The target is a gluconate 2-dehydrogenase subunit 3 family protein from Flavobacteriales.

Target sequence: MDRRNALKKIGLGSGAITISPLVVGIFQSCKSNNKLFNPVNFSRDEFYIISKLMELIIPKTEIPGAIDLKLPKFLDGYMTLVMSNNEKNKILNGLKYFIEILKDKSNGKEISEIKFEDIEIQLKKYFFADQKEIKIFNKDLNSKESIAYNFLVELRSFTIDAFKTNEFIGEKILAYDPNPNGRKVCVDLIKTTKGKGWSLF

Starting minibinder sequence: SNLKEMTDEELEEMLLVISMAIWRTLKQLRRLRAALPRAGGGERERIRRAIAENERLLRQLVEFYARVEAERRSR

This is the structural model for those sequences.
Amino acid sequence: MDRRNALKKIGLGSGAITISPLVVGIFQSCKSNNKLFNPVNFSRDEFYIISKLMELIIPKTEIPGAIDLKLPKFLDGYMTLVMSNNEKNKILNGLKYFIEILKDKSNGKEISEIKFEDIEIQLKKYFFADQKEIKIFNKDLNSKESIAYNFLVELRSFTIDAFKTNEFIGEKILAYDPNPNGRKVCVDLIKTTKGKGWSLF
Amino acid sequence: SNLKEMTDEELEEMLLVISMAIWRTLKQLRRLRAALPRAGGGERERIRRAIAENERLLRQLVEFYARVEAERRSR
Repeated sequence: MDRRNALKKIGLGSGAITISPLVVGIFQSCKSNNKLFNPVNFSRDEFYIISKLMELIIPKTEIPGAIDLKLPKFLDGYMTLVMSNNEKNKILNGLKYFIEILKDKSNGKEISEIKFEDIEIQLKKYFFADQKEIKIFNKDLNSKESIAYNFLVELRSFTIDAFKTNEFIGEKILAYDPNPNGRKVCVDLIKTTKGKGWSLF
Repeated sequence: SNLKEMTDEELEEMLLVISMAIWRTLKQLRRLRAALPRAGGGERERIRRAIAENERLLRQLVEFYARVEAERRSR
């Protein structure tokens, strides 16, 4: 499908809010970026920590967790292709300060020496905080703790949305055995989804 | 474009891009559906039209994802 035809299909919708120049820009950018699957926005250590955070949010059970579903890679791609520089910097700064808090609590250990349990303990402190504790975290919105806290809240929201998107793709597009006869699986899934009233996340 | 002419890496990048578009469309549908009970008059009709357009777009993205995935698996 060429770019002009895709734009016509998108632009003919009266809402135009559904597919935007953003989607077309992603399409063009993706064709020129052959390193999309390598972490672009994170150092190796940063990618390790954010991957563990996302796995704590969506852990492996009978259903694959965030790492098996490649949600950290999806985040890196989304930062590169979709997020503004301001949104991207909020993630990077939030992660930086979260790592600094972890190091402070472990007497200055290197990132490679920070245990998964230490990450979990700190994450639970923030996610199980009551309203009084949250008020203390955010007393100074420029503090390391406030920036780290708010980053983790946003990361949770992103991770859950990405998981639900991956679940939708797996259940509604990939649920059929794609090999037996090359059927139009997506048409059948769309009919089923429409009848089941796919709603808000 | 012809999917058979694309490299494996290009197909994987397309699947990633299409999944991001699906993610944004689902998020937009969530927002629109949450707004609908509180809307009245002309605003309610505009929201219903936007929901329908996003549902149509979602169907197109799903079909496109399936075509790209089928090509990838055929290799």

All the structures and binding effects that follow came from computation, and none was measured.

The first design carried M20->I, in the binder's first helix, and it was far superior to the starting sequence by the score. The starting binder could not be placed on the target with confidence, so we had no old contacts to compare. With isoleucine, position 20 settled against the target's F74, G77 and Y78. Glycine leaves a hollow on a helix surface, here flanked by aromatic rings, and a compact, branched side chain may have filled it better than flexible methionine did. This design became the current lead.

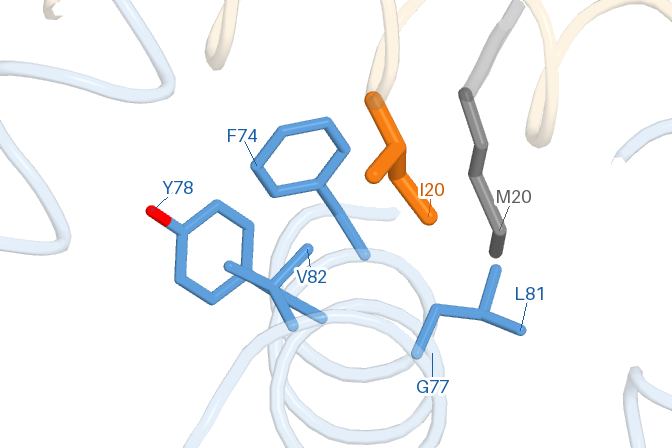
The binder's M20->I, with the old side chain in gray, the new one in orange, and target residues F74, G77, Y78, L81 and V82 in blue. The close-ups each come from a single predicted structure, whose polar contacts are dashed; some don't hold up in repeat predictions, and the text doesn't count them.

With I20 in place, the next design added Q60->M in the second helix, and it was level with the current lead by the score. The glutamine had only grazed the target's G15 and A16, whereas methionine lay against its G11. The pose moved, bringing binder V17 onto target L81 and binder S19 onto target F74. These added contacts brought no clear benefit, and Q60 stayed.

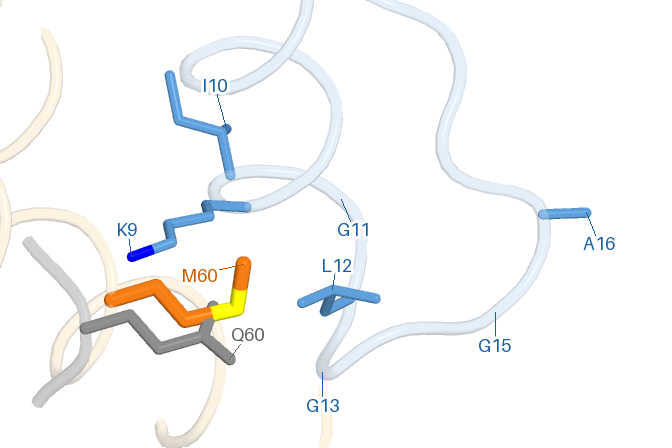
Q60->M on the binder, shown with target residues including G11, G15 and A16.

Back in the first helix, W23->F was predicted to strengthen binding by a large margin. Tryptophan had sat among the target's F74, Y78, F158, D161, A162 and T165, and phenylalanine touched exactly the same residues, so the identity of the neighbors did not explain the gain. The binder did shift, however, and its I22 came to rest on target T165. One reading is that the smaller ring fitted this largely aromatic pocket more comfortably and let the helix seat better. The current lead now carried I20 and F23.

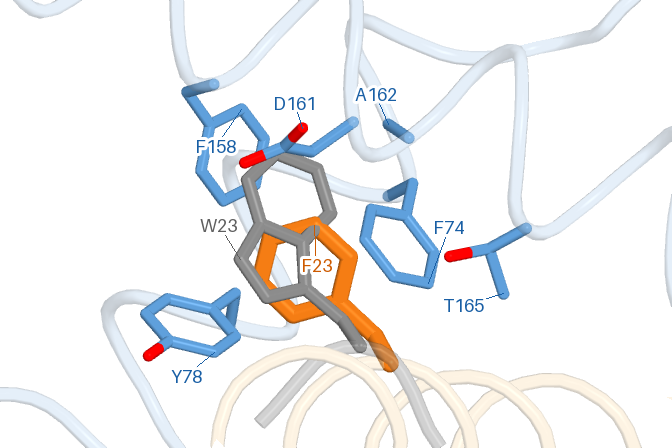
The binder's W23->F among target residues F74, Y78, F158, D161, A162 and T165.

E69->Y, toward the end of the second helix, left predicted binding about where it was. Glutamate had no lasting partner on the target. In an altered pose, tyrosine reached the target's V185 and W198, both reasonable company for an aromatic ring. That patch apparently offered little net gain, and the substitution was set aside.

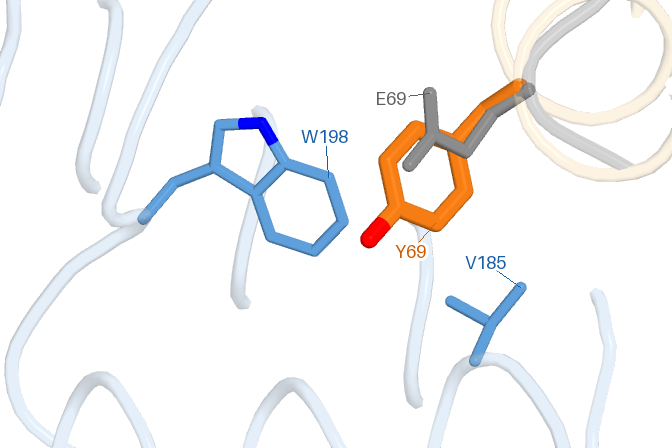
E69->Y beside target V185 and W198, with the old binder overlaid on the new pose.

Then came E13->Q in the first helix, a design neither superior nor inferior by the score. Glutamate had brushed the target's F37, and its uncharged counterpart just as lightly brushed C30 and L36. As the pose adjusted, binder L16 met target F201, binder Y65 formed a hydrogen bond to the backbone of target L200, and binder E69 leaned on target W198. Neither the charge at position 13 nor these contacts with the target's tail seemed decisive. The current lead kept E13.

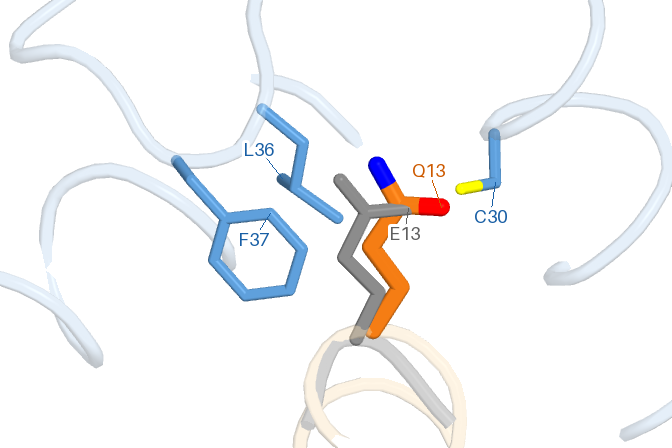
E13->Q with target C30, L36 and F37, the old binder superimposed on the new pose.

In the second helix, L57->Q made no appreciable difference to predicted binding. Leucine had been at the edge of contact with target S20, while glutamine rested on target L22. The repositioned binder put its N2 against target G13 and its M6 against target K9 and I10, but its I20 lost touch with target G77. Gains in one place may have offset a loss in another. Leucine was retained.

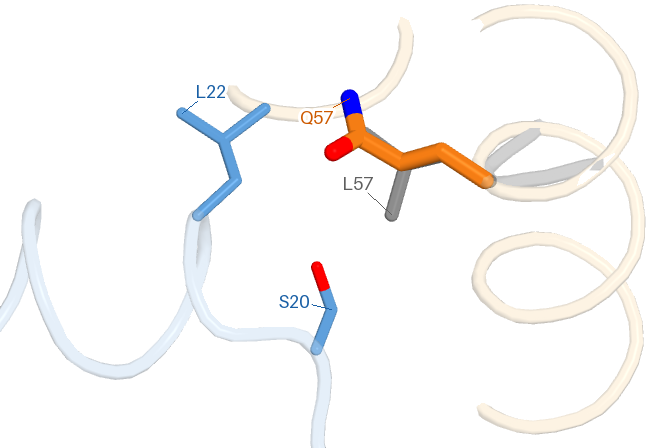
L57->Q near target S20 and L22, with the old binder laid over the new pose.

The design with R33->K, in the first helix, roughly tied with the current lead by the score. Arginine had made glancing contact with the target's L200 and F201. Lysine preserved the positive charge but, in a shifted pose, found no steady partner. Such a marginal contact was probably contributing little to begin with, and the substitution was not carried forward.

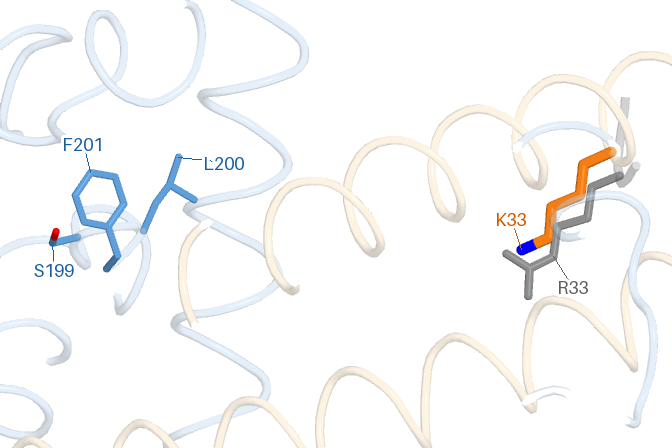
The binder's R33->K alongside target S199, L200 and F201.

Near the start of that helix, E10->Y was predicted neither to strengthen nor to weaken binding. Glutamate had scarcely reached target K31. Tyrosine lay against target C30 and made hydrogen bonds to the backbone of C30 and K31, while a change of pose brought binder S19 onto target F74. A new hydrogen bond usually replaces one made with water, which may be why these yielded no advantage. E10 remained.

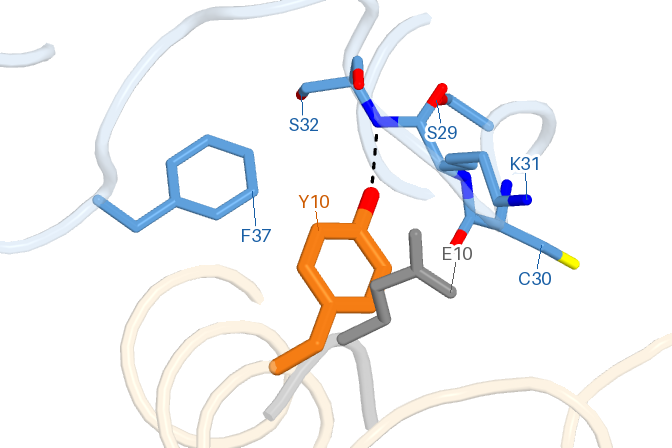
The binder's E10->Y with target residues S29 through S32 and F37.

With V62->I in the second helix, predicted binding was essentially unchanged. Valine had already nestled against the target's F168 and K172. Isoleucine, one carbon larger, kept both and extended to target I169 and Y176 as the binder moved. The site seemed to accept either branched hydrophobic residue without rewarding the extra reach, so the current lead kept valine.

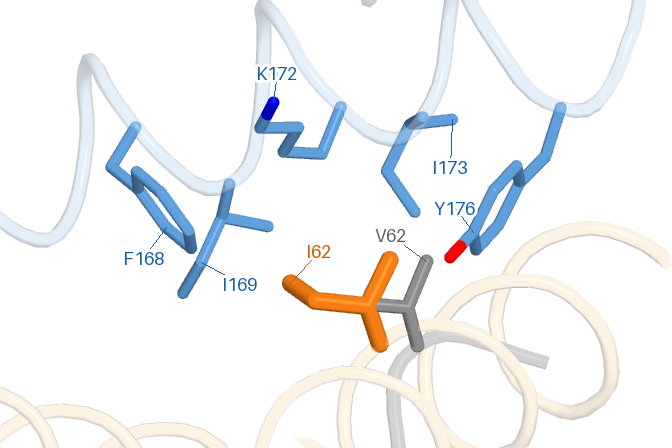
V62->I on the binder, facing target F168, I169, K172, I173 and Y176.

The next design carried R24->V, in the first helix, and it was plainly superior by the score. Arginine had pressed against the target's Y78 and V82, whereas valine only skimmed them. The pose shifted, and binder L57 came into contact with target I19. So the substituted residue touched the target less, yet the design improved. A plausible inference is that a long, charged side chain was awkward beside this hydrophobic surface, and that replacing it let other parts of the binder settle. V24 joined I20 and F23 in the current lead.

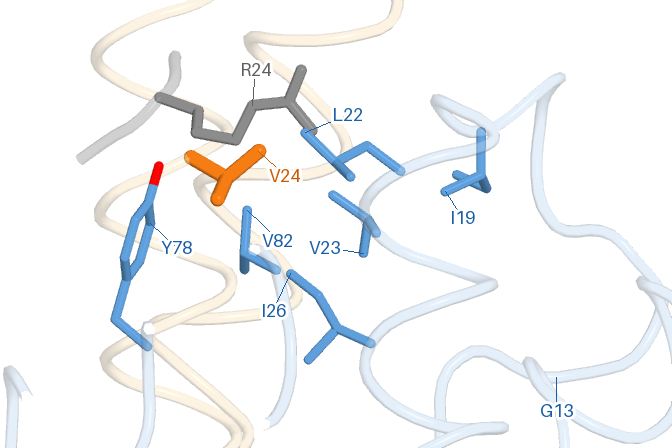
The binder's R24->V with target residues including I19, Y78 and V82.

Y65->F, in the second helix, gave a design on a par with this new lead by the score. Both rings lay on the target's I169 and I173, and a change in pose added a contact between binder A21 and target V23. Since the two side chains differ only by a hydroxyl, the ring was probably the part that mattered against those isoleucines. Tyrosine stayed.

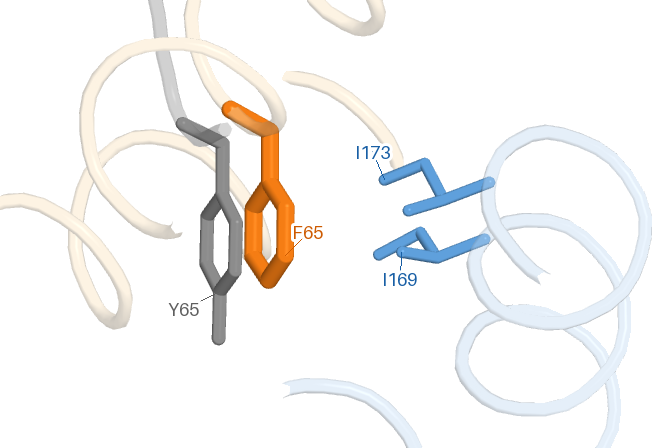
Y65->F on the binder, next to target I169 and I173.

Predicted binding also held steady with S19->H in the first helix. In the current lead, serine touched target F74. Histidine kept that contact and added target N166 and I169, while binder L26 and R33 moved onto target F201. There appeared to be room for a larger polar residue once the pose adjusted, but no clear benefit from one, and serine was kept.

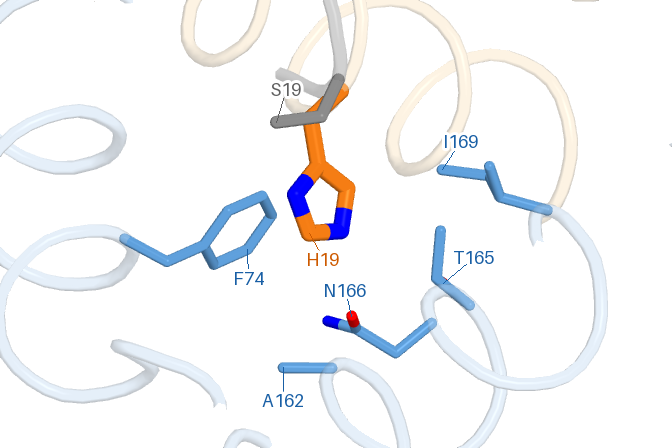
The binder's S19->H amid target F74, A162, T165, N166 and I169.

Another design changed position 23 again, with F23->L, and was comparable to the current lead by the score. Leucine retained the target's F74, Y78, F158, D161 and T165, losing only A162. The pose shifted, and binder Y65 gained a hydrogen bond to the backbone of target L200. This suggested that the pocket did not strictly need an aromatic ring, although the new bond could have masked a small loss. F23 stayed in place.

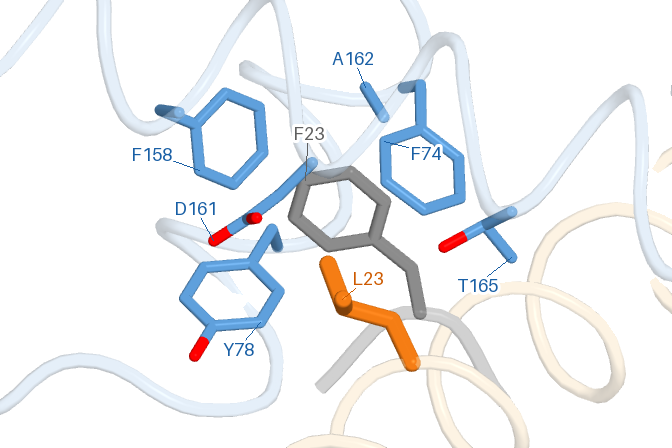
F23->L on the binder, surrounded by target F74, Y78, F158, D161, A162 and T165.

In the second helix, E53->P had little effect on predicted binding. Glutamate had faintly touched target I17, and proline sat against target T18, with binder V24 shifting onto target V23. Proline lacks a backbone amide hydrogen and often strains a helix, and the contacts did not settle why it was tolerated here. It was not adopted.

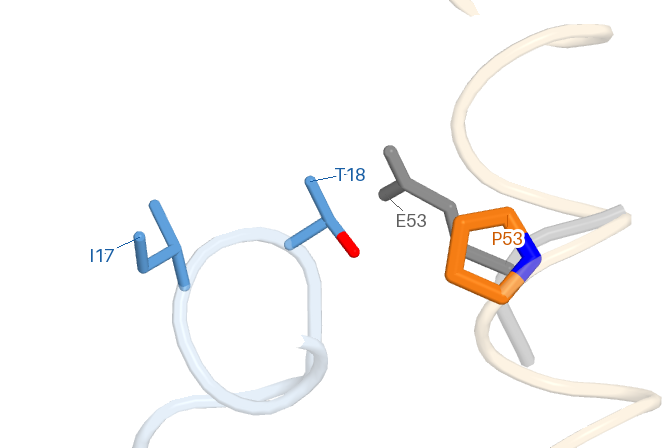
The binder's E53->P beside target I17 and T18.

F23->Y, in the first helix, came out about even with the current lead by the score. Despite some movement of the binder, tyrosine met the same target residues as phenylalanine: F74, Y78, F158, D161, A162 and T165. Its hydroxyl brought no evident gain or penalty. With phenylalanine, leucine and tyrosine faring alike, tryptophan's earlier disadvantage most plausibly came from its bulky double ring. The current lead retained phenylalanine.

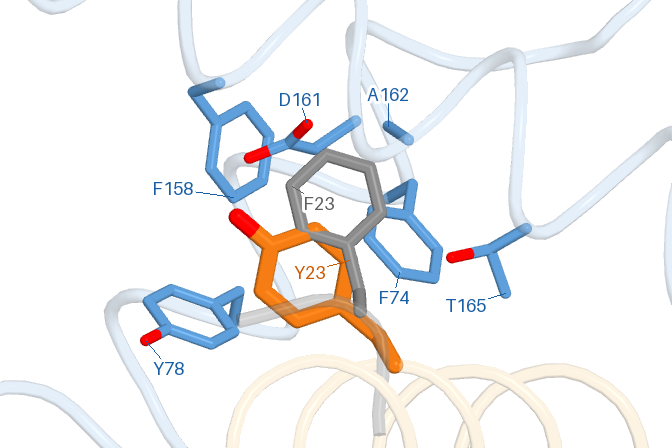
The binder's F23->Y with target F74, Y78, F158, D161, A162 and T165.

The design with F64->Y, in the second helix, was predicted to bind about as well as the current lead. Neither ring made a consistent contact with the target, which probably explained the indifference. The pose changed and binder L57 parted from target I19, so that contact alone was unlikely to account for the earlier benefit of R24->V. F64 was kept.

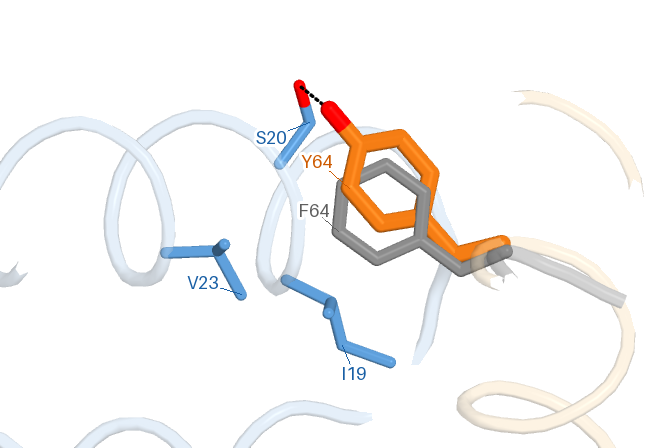
F64->Y with target I19, S20 and V23, the old binder overlaid on the new pose.

The best design overall therefore combined M20->I, W23->F and R24->V. It was far superior to the starting binder by the score, and its interface was predicted with confidence.

Final sequence: SNLKEMTDEELEEMLLVISIAIFVTLKQLRRLRAALPRAGGGERERIRRAIAENERLLRQLVEFYARVEAERRSR

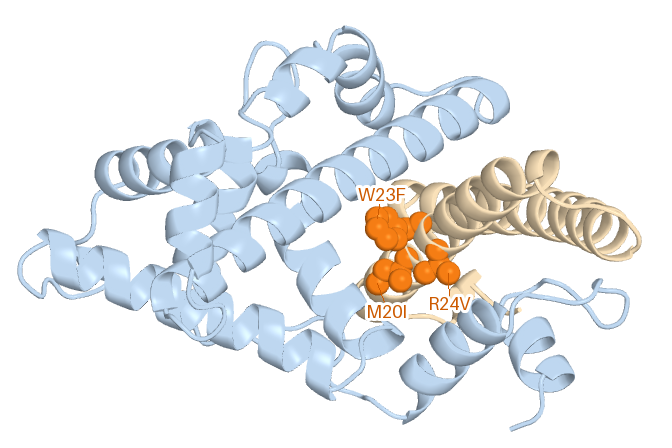
The whole final complex, with the target in pale blue, the binder in pale orange and the side chains that differ from the start as orange spheres.

What, then, did this target want from a binder? The predictions favored a hydrophobic face with side chains of the appropriate size. At its center were a branched isoleucine at binder position 20, against target F74, G77, Y78 and L81, and a phenylalanine at position 23, in the pocket lined by target F74, Y78 and F158, where leucine or tyrosine served about equally well. Next door, at position 24, they preferred small, uncharged valine.

Around that center, binder L16 rested on target F37, K73 and F74, and binder V17 on target I26, C30 and L81. The binder's I22, L26, L58 and V62 gathered around target F168, while its Y65 covered target I169 and I173 and its A66 met target Y176. Either valine or isoleucine suited position 62, and either tyrosine or phenylalanine suited 65. The rest of these supporting positions were never varied, so their importance was inferred from the modelled structure alone.

The predictions argued for avoiding methionine at 20, tryptophan at 23 and arginine at 24. They gave no clear reward for extra contacts or hydrogen bonds around the edges, and favored a well-fitting center on the first helix.